The target is an OmpA family protein from Mycobacterium.

Target sequence: APPPPAPACAGLQAAIDAATGGPITFGNDGAGLTPADDRGLTQVATELRACPSAHVSITGYTDNWGSDRVNLPLSGQRAQAVATFLTAQGVSGGQLTVKGLGSANPVAGNDTPGGRAKNRRVEIVVG

Starting antibody Fv, with heavy (HC) and light (LC) chains each numbered sequentially: VH: QVQLQESGAGLVKPSETLSLTCGVAGGSISGSLWSWIRQPPGKGLEWIGEIRNPELTVYNPSLKSRVTISVDTSKSQFSLKLSSVTAADTAVYYCARIRTSDEKGNFFEYWGQGTLVTVSS VL: DIQMTQSPSILSASVGDRVTITCRASQSSDKGLAWYQQKPGKAPTLVIYDGKHLQSGVPSRFSGTESGTEFTLTISSLQPDDFATYYCQQDNITEVTFGQGTKLEIK

Folding the sequences together gives this model.
């Protein structure tokens, strides 16, 4: 069974989700953050600095277009862009795990442009 | 429907750099994976490499030291440079678009017509 | 590193024949295999993807099968238009590999 959340950081996941409005999404080819992403991630950084014992996983994903040869690095670049922003806002690197999983774990169908857009994302998950 | 057209010099001297451009029409160059493939006369197909964006290229390990693939989104073009050519590099060069299927196979959905490049002294 | 071995290298057959071309991969892969047809002086065209799915516009006389590392392309009743060289193709995390080709000659 997973360990219980740290008492001092209860509700951290909900605060992160509220700050970003859900997963951060990306266009087809890049890892660029928008000004809205920057604002949400600034708030995430505030929440993480207030909970130094907390750890988050920052996981990047792609849609299923393209090979694993390019999608694994691309998803890693997306996750790293988020992590780089957070550390620039004062979050300790020790609170963050960064990984890219390519086209794994789709949240919508890859057969439509709208579904692919939902899959091109970064998730920030406490634990 | 996406259309691909190779262009560049058809004759290159040994030790020089082979340089080709693929024009992409009927679709956006962004959001797709693009590739170069070659075929020496009378022989089989050899994958040269692929590009998604300027920072994401993958090359055939046997050619990696001599190959550069680049993309210019403003011109809807991607290109191939192959340095230090020899007669062994004489081939028809194709550009192509890669598509990944639901079963994660990667295959070449659209091909250009191909262009012969001869390496001759 | 995937090595793709096609057999036969040359296949001679008559219109109406059933023909089978085999491609064997040196390693297992979780990825499907593609088959291409190439006529002289032309670019290859996709026939089969993921081992068994026909590309749009390809006649139903073409079919593909897979079992482990062995893949086949079958033409159930050979037509004059089917004279061509056929290539299989697969990939892994490092590279894309083609078979050496099978030249199908119509008697």
């Amino acid at each position: 069974a997973p360990p219980p959340p740290a008492p001092a950081c209860a509700g951290l996941q909900a605060a992160i989700d509220a700050a970003t409005g859900g997963p951060i999404t990306f266009g087809n080819d890049g890892a660029g953050l928008t000004p809205a992403d920057d604002r949400g991630l600034t708030q995430v950084a505030t929440e993480l600095r207030a909970c130094p014992s907390a750890h988050v996983s920052i996981t990047g994903y792609t849609d299923n277009w393209g090979s694993d040869r390019v999608n694994l690095p691309l998803s890693g670049q997306r996750a790293q862009a988020v992590a780089t922003f957070l550390t620039a806002q004062g979050v300790s690197g020790g609170q963050l795990t960064v990984k890219g999983l390519g086209s794994a774990n789709p949240v919508a169908g890859n057969d439509t442009p709208g579904g692919r857009a939902k899959n091109r994302r970064v998730e920030i998950v406490v634990g | 429907q996406v259309q691909l057209q190779e262009s560049g010099a058809g004759l290159v001297k040994p030790s020089e750099t082979l340089s080709l451009t693929c024009g992409v029409a009927g679709g956006s160059i962004s959001g797709s994976l693009w590739s170069w493939i070659r075929q020496p006369p009378g022989k089989g197909l050899e994958w040269i490499g692929e590009i998604r964006n300027p920072e994401l290229t993958v090359y055939n390990p046997s050619l990696k030291s001599r190959v550069t693939i680049s993309v210019d989104t403003s011109k809807s073009q991607f290109s191939l440079k192959l340095s230090s050519v020899t007669a062994a590099d004489t081939a028809v060069y194709y550009c192509a678009r890669i598509r990944t299927s639901d079963e994660k196979g990667n295959f070449f959905e659209y091909w250009g017509q191909g262009t012969l490049v001869t390496v001759s002294s | 590193d995937i090595q793709m071995t096609q057999s036969p290298s040359i296949l001679s057959a008559s219109v109406g024949d059933r023909v089978t071309i085999t491609c064997r991969a040196s390693q297992s892969s979780d990825k499907g295999l593609a088959w291409y047809q190439q006529k002289p002086g032309k670019a290859p065209t996709l026939v089969i993807y993921d081992g068994k799915h026909l590309q749009s516009g390809v006649p139903s006389r073409f079919s593909g099968t897979e079992s482990g590392t062995e893949f086949t392309l079958t033409i159930s009743s050979l037509q004059p238009d089917d004279f061509a060289t056929y290539y299989c193709q697969q990939d892994n995390i490092t590279e894309v590999t083609f078979g050496q080709g099978t030249k199908l000659e119509i008697k």

All structures and binding effects here were predicted from modelled interfaces, not measured.

The first mutant, HC R52Q/LC T94N, was predicted to bind far more weakly than the start. In CDR-H2, Arg52 had formed a salt bridge with target Asp29, lain against Val70, and hydrogen-bonded to Asn71 and the backbone of Asn28 and Trp65. Thr94 in CDR-L3 had only grazed target Arg69. The mutant could not be placed reliably, but a shorter, neutral glutamine probably could not sustain the arginine's network.

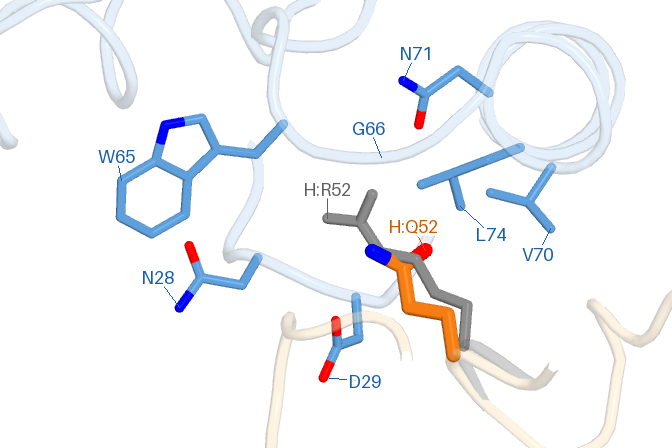
HC R52Q laid onto the earlier pose near target Asp29, Trp65 and Asn71, with the old side chain gray, the new one orange and target residues blue. Each close-up shows one of several predicted models, with close polar atoms joined by dashes; only those that persist from model to model count as bonds in the text.

HC S30V/N106H was far inferior by the score. Ser30 in CDR-H1 had brushed target Asn28 and Asp29, while Asn106 in CDR-H3 had rested against target Ser67. The bulkier replacements may have crowded these loops, although no dependable structure emerged to show it.

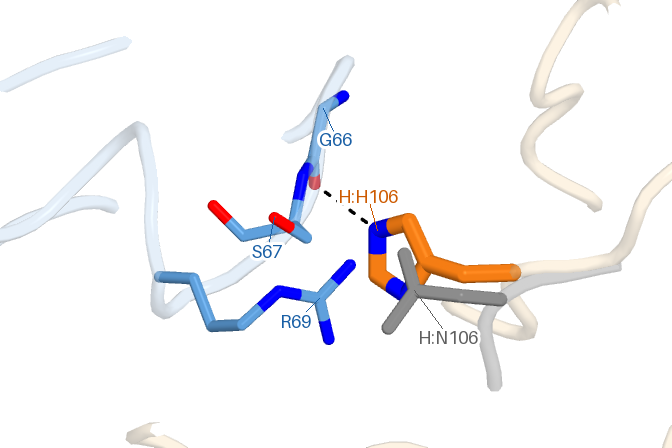
HC N106H beside target Gly66, Ser67 and Arg69.

With HC L56N/LC I93Y, predicted binding was greatly reduced. Leu56 in CDR-H2 had met Leu74 on the target helix, and Ile93 in CDR-L3 had lain against target Asp68 and Arg69. The new binding mode was uncertain. A polar amide is a poor partner for leucine, and tyrosine needs more room than isoleucine, so either mutation could have been responsible.

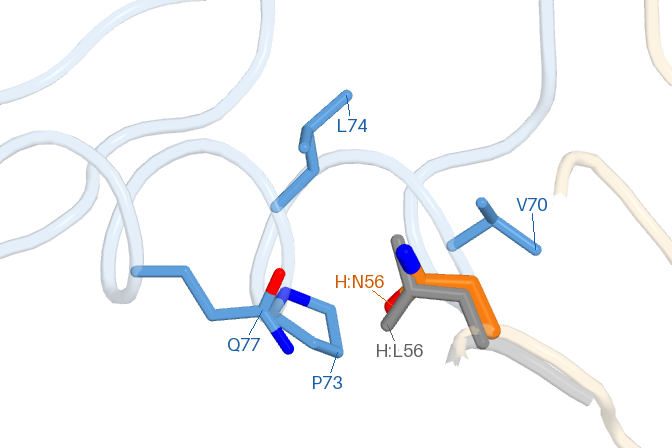
HC L56N near target Val70, Pro73 and Leu74.

HC R52Q/L56T was expected to be a much weaker binder. It removed the charge paired with target Asp29 and shortened the side chain that reached target Leu74. Both losses plausibly loosened CDR-H2's hold, though the modelled complex was too uncertain to confirm this.

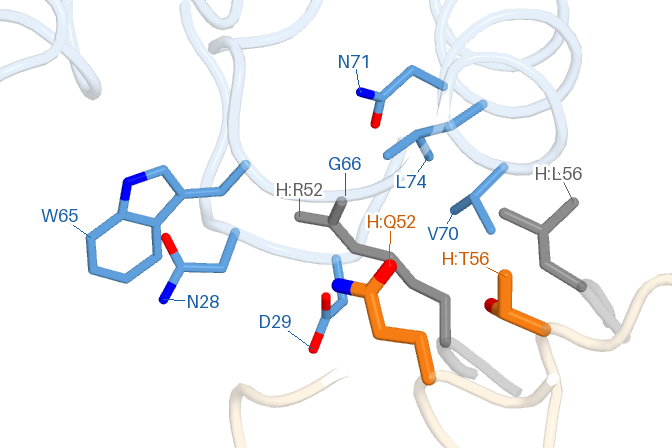
HC R52Q/L56T with target Asp29, Val70 and Leu74.

The pair HC N53H/LC N92E was predicted to be strongly deleterious. Asn53 in CDR-H2 had hydrogen-bonded to the backbone of target Asp29, and Asn92 in CDR-L3 had used its own backbone to bond to target Arg69. Histidine may have been too bulky. A bond made by the binder's backbone can survive substitution, so without a trustworthy pose the glutamate's role remained unclear.

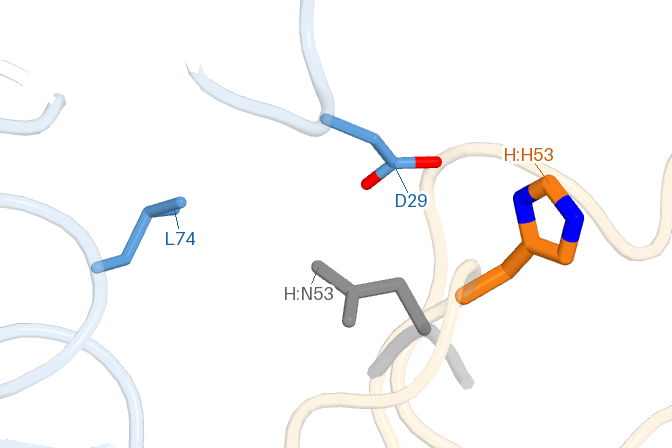
HC N53H near target Asp29 and Leu74.

Predicted binding was sharply reduced for LC I93W/V96E. In CDR-L3, Ile93 had contacted target Asp68 and Arg69, while Val96 had scarcely reached Arg69. No clear binding mode emerged. The indole may have been too large, or the glutamate may have shed water without gaining a well-placed partner.

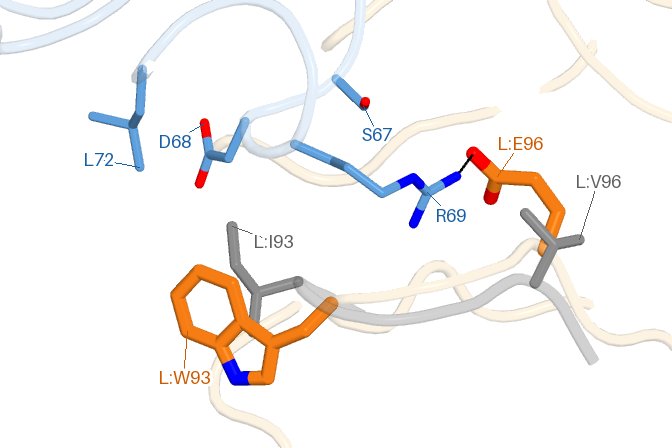
LC I93W/V96E with target Asp68, Arg69 and Leu72.

The single mutation HC T100G was inferior by the score. Thr100 in CDR-H3 had sat against target Gly66 and hydrogen-bonded to its backbone. Glycine has no side chain and makes a loop more flexible, either of which could explain the result, although the mutant's placement was unresolved.

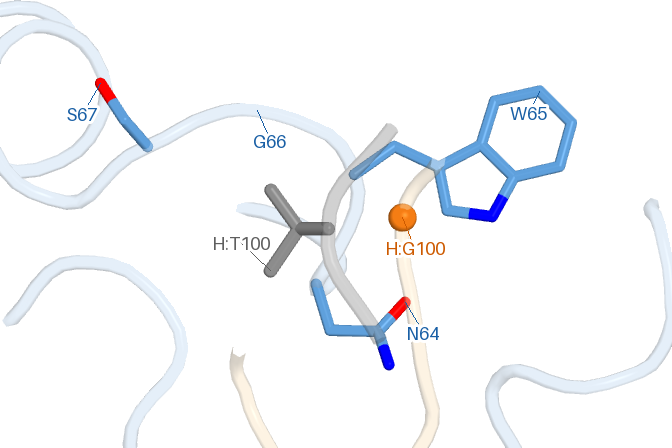
HC T100G laid onto the earlier pose beside target Trp65, Gly66 and Ser67.

HC S30R was predicted to bind much more weakly. The serine had made only glancing contact with target Asn28 and Asp29, and the arginine mutant gave no reliable complex. A nearby acid was evidently not enough to favor a positive charge, perhaps because the long side chain did not fit.

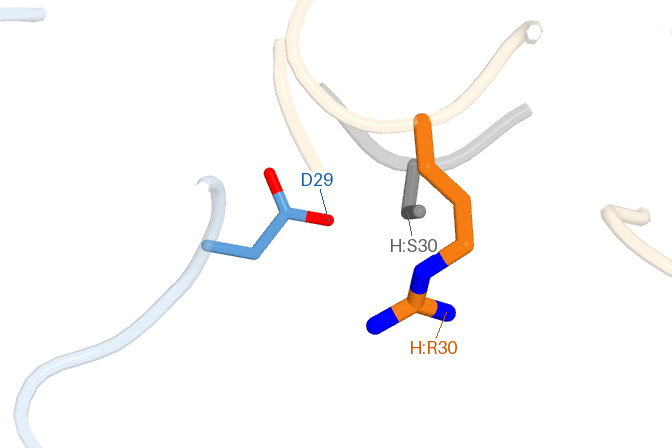
HC S30R beside target Asp29.

By the score, HC S30D/LC D91R was far inferior. Asp91 in CDR-L3 had formed a salt bridge with target Arg69, so the reversal would bring positive charges together. HC Asp30 would likewise put an acid near target Asp29. Repulsion was plausible at both sites, though the new contacts could not be established.

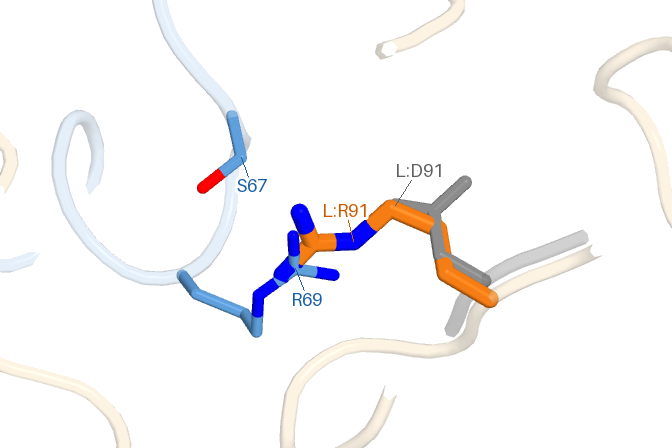
LC D91R laid onto the earlier pose near target Ser67 and Arg69.

For HC L33F/K104G, predicted binding was greatly reduced. Leu33 in CDR-H1 had nestled against target Gly66, Ser67 and Val70, whereas Lys104 in CDR-H3 had only skimmed target Ser103. The mutant's position was uncertain, but the ring may have overfilled a snug site, or the glycine may have loosened its loop.

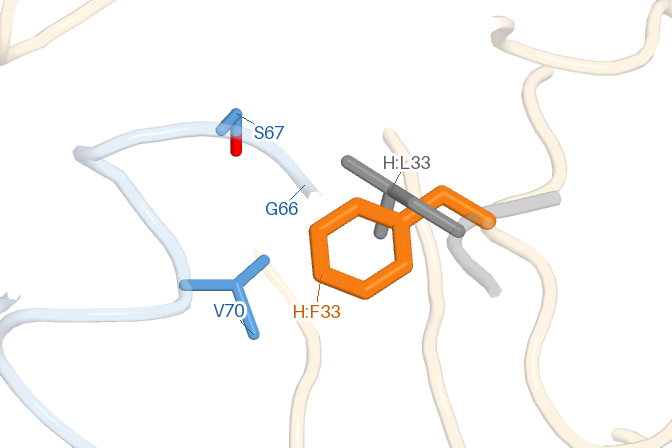
HC L33F with target Gly66, Ser67 and Val70.

HC S30D/LC K31R was expected to be a weaker binder, leaving the start as the running best. Lys31 in CDR-L1 had made no consistent contact with the target, and arginine preserved its charge. Repulsion between HC Asp30 and target Asp29 was therefore the simpler explanation, but the pose was doubtful and neither mutation was tested alone.

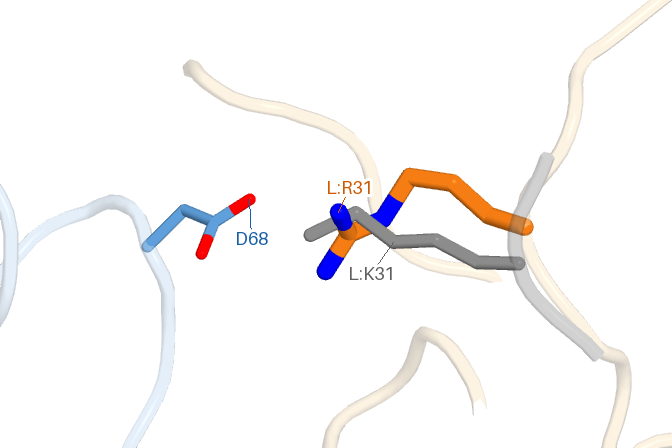
LC K31R laid onto the earlier pose near target Asp68.

HC I98F was predicted to be beneficial and became the running best. Ile98 in CDR-H3 had lacked a stable target contact, while phenylalanine reached target Ser67. The larger ring probably filled space beside the target loop, outweighing the packing that HC Thr100 lost with target Gly66 and HC Asn106 lost with target Ser67.

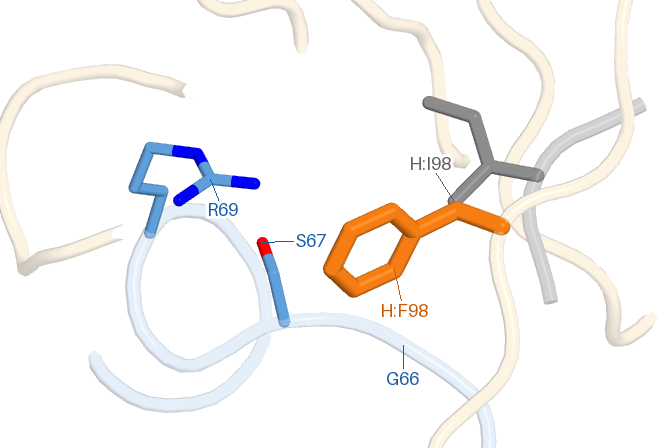
HC I98F beside target Gly66, Ser67 and Arg69.

Added to that design, HC R52K/D102E was predicted to bind more tightly, and both mutations were carried forward. Lys52 kept the salt bridge to target Asp29, the contact with Val70 and the bond to the Trp65 backbone, while giving up the bonds to Asn28 and Asn71. Together with the glutamine mutants, this suggested that the charge mattered more than arginine's full network. In CDR-H3, Asp102 had sat close to the like-charged target Asp111, whereas glutamate only grazed target Asn64, Asn110 and Asp111. Eased repulsion may have helped, but the two mutations' effects could not be separated.

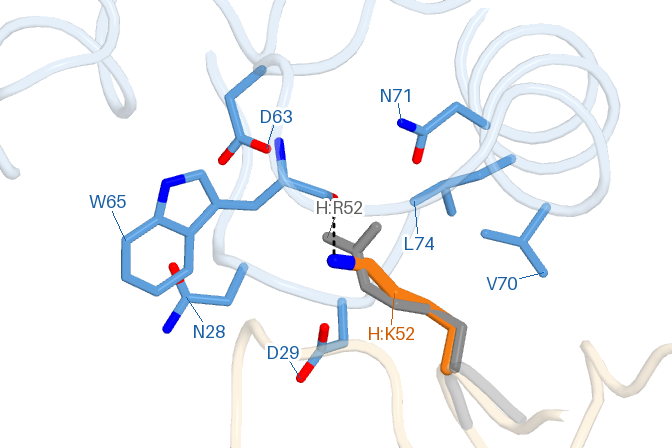
HC R52K near target Asp29, Trp65 and Val70.

HC N53S/F98W was superior by the score and took over as the running best. Ser53 rested against target Asp29 in place of asparagine's hydrogen bond. Trp98 lay on target Gly66, where phenylalanine had by then touched both Gly66 and Ser67. HC Glu50 traded packing on target Val70 for Arg69, and HC Thr100 met target Trp65, while hydrogen bonds to the target backbone at Asn64 and Trp65 were lost. A flat indole may suit the exposed backbone of a glycine, though the serine could equally have contributed.

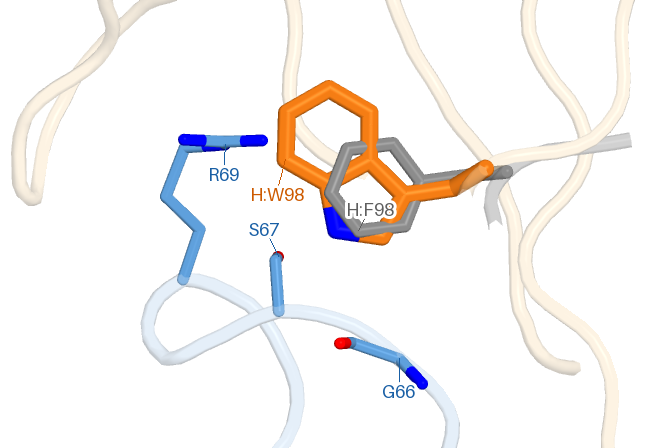
HC F98W beside target Gly66, Ser67 and Arg69.

HC G31Q/K52L was predicted to be strongly deleterious relative to the running best. Leu52 still touched target Val70 but lost Leu74 and the salt bridge to Asp29. Gln31 met target Trp65, without the backbone bond that Gly31 had made to Asp29. HC Ser30 also lost the hydrogen bonds it had acquired with target Asn28 and Asp29, and HC Trp98 left target Gly66. A new contact between LC Ile93 and target Leu72 apparently could not offset the collapse around Asp29.

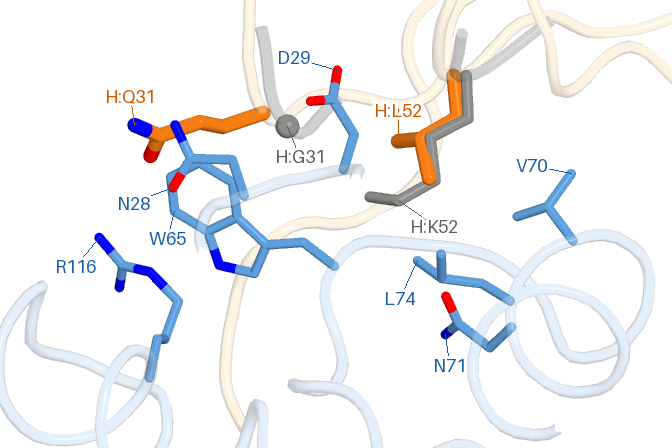
HC G31Q/K52L with target Asp29, Trp65 and Val70.

HC T100V/LC I93V was expected to be a far weaker binder and was not kept. HC Thr100 had lain against target Trp65, but valine, similar in shape and lacking the hydroxyl, only brushed Asn64 and Gly66. LC Ile93 had rested on target Asp68, which the shorter valine scarcely reached. HC Trp98 again left target Gly66. These losses probably outweighed a new bond from the backbone of LC Glu95 to target Arg69.

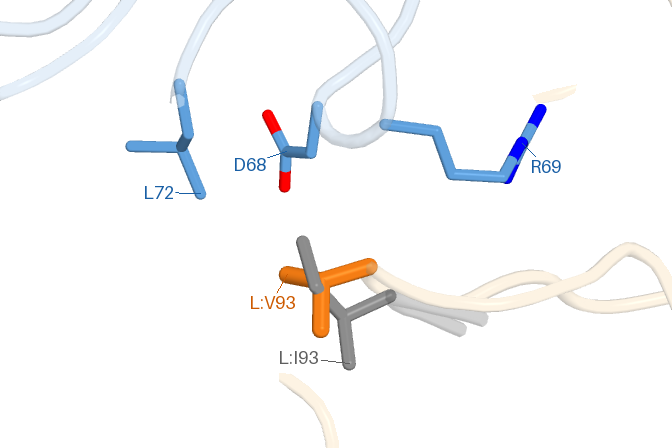
LC I93V near target Asp68, Arg69 and Leu72.

The best design overall carried HC R52K/N53S/I98W/D102E. It was predicted to bind far more tightly than the start, and its interface was modelled with confidence.

Final sequence: VH: QVQLQESGAGLVKPSETLSLTCGVAGGSISGSLWSWIRQPPGKGLEWIGEIKSPELTVYNPSLKSRVTISVDTSKSQFSLKLSSVTAADTAVYYCARWRTSEEKGNFFEYWGQGTLVTVSS VL: DIQMTQSPSILSASVGDRVTITCRASQSSDKGLAWYQQKPGKAPTLVIYDGKHLQSGVPSRFSGTESGTEFTLTISSLQPDDFATYYCQQDNITEVTFGQGTKLEIK

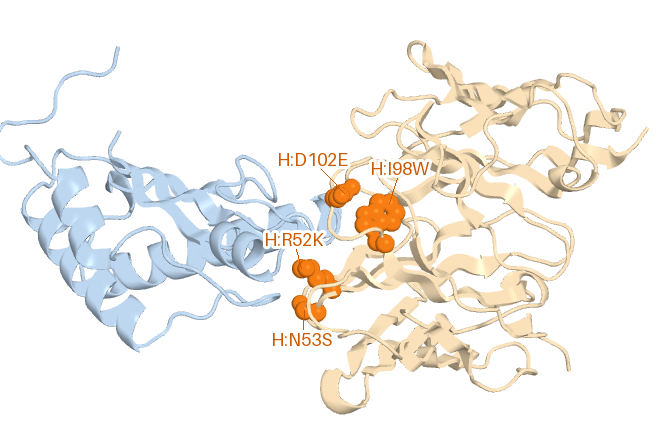
The whole final complex, with the target pale blue, the binder pale orange and the side chains that differ from the start as orange spheres.

The predictions favored a binder with two charged anchors. Target Asp29 paired with a positive side chain at HC 52, lysine in the best design, and was surrounded by the small HC Ser30, Gly31 and Ser53. Target Arg69 paired with the acids HC Glu50 and LC Asp91, supported by HC Val58 and the backbone of LC Asn92. On the target loop from Trp65 to Ser67, the models favored an aromatic residue at HC 98, alongside HC Leu33, Arg99 and Thr100. The target helix was matched by the medium-sized aliphatic side chains of HC Leu56 and LC Ile93.

The predictions disfavored arginine at HC 30 and glycine at HC 100, each tested alone. Less certainly, because the mutations came in pairs, they argued against neutralizing HC 52, reversing the charge at LC 91, enlarging the small residues around target Asp29 or the leucine at HC 33, making HC 56 polar, and changing the size of LC 93.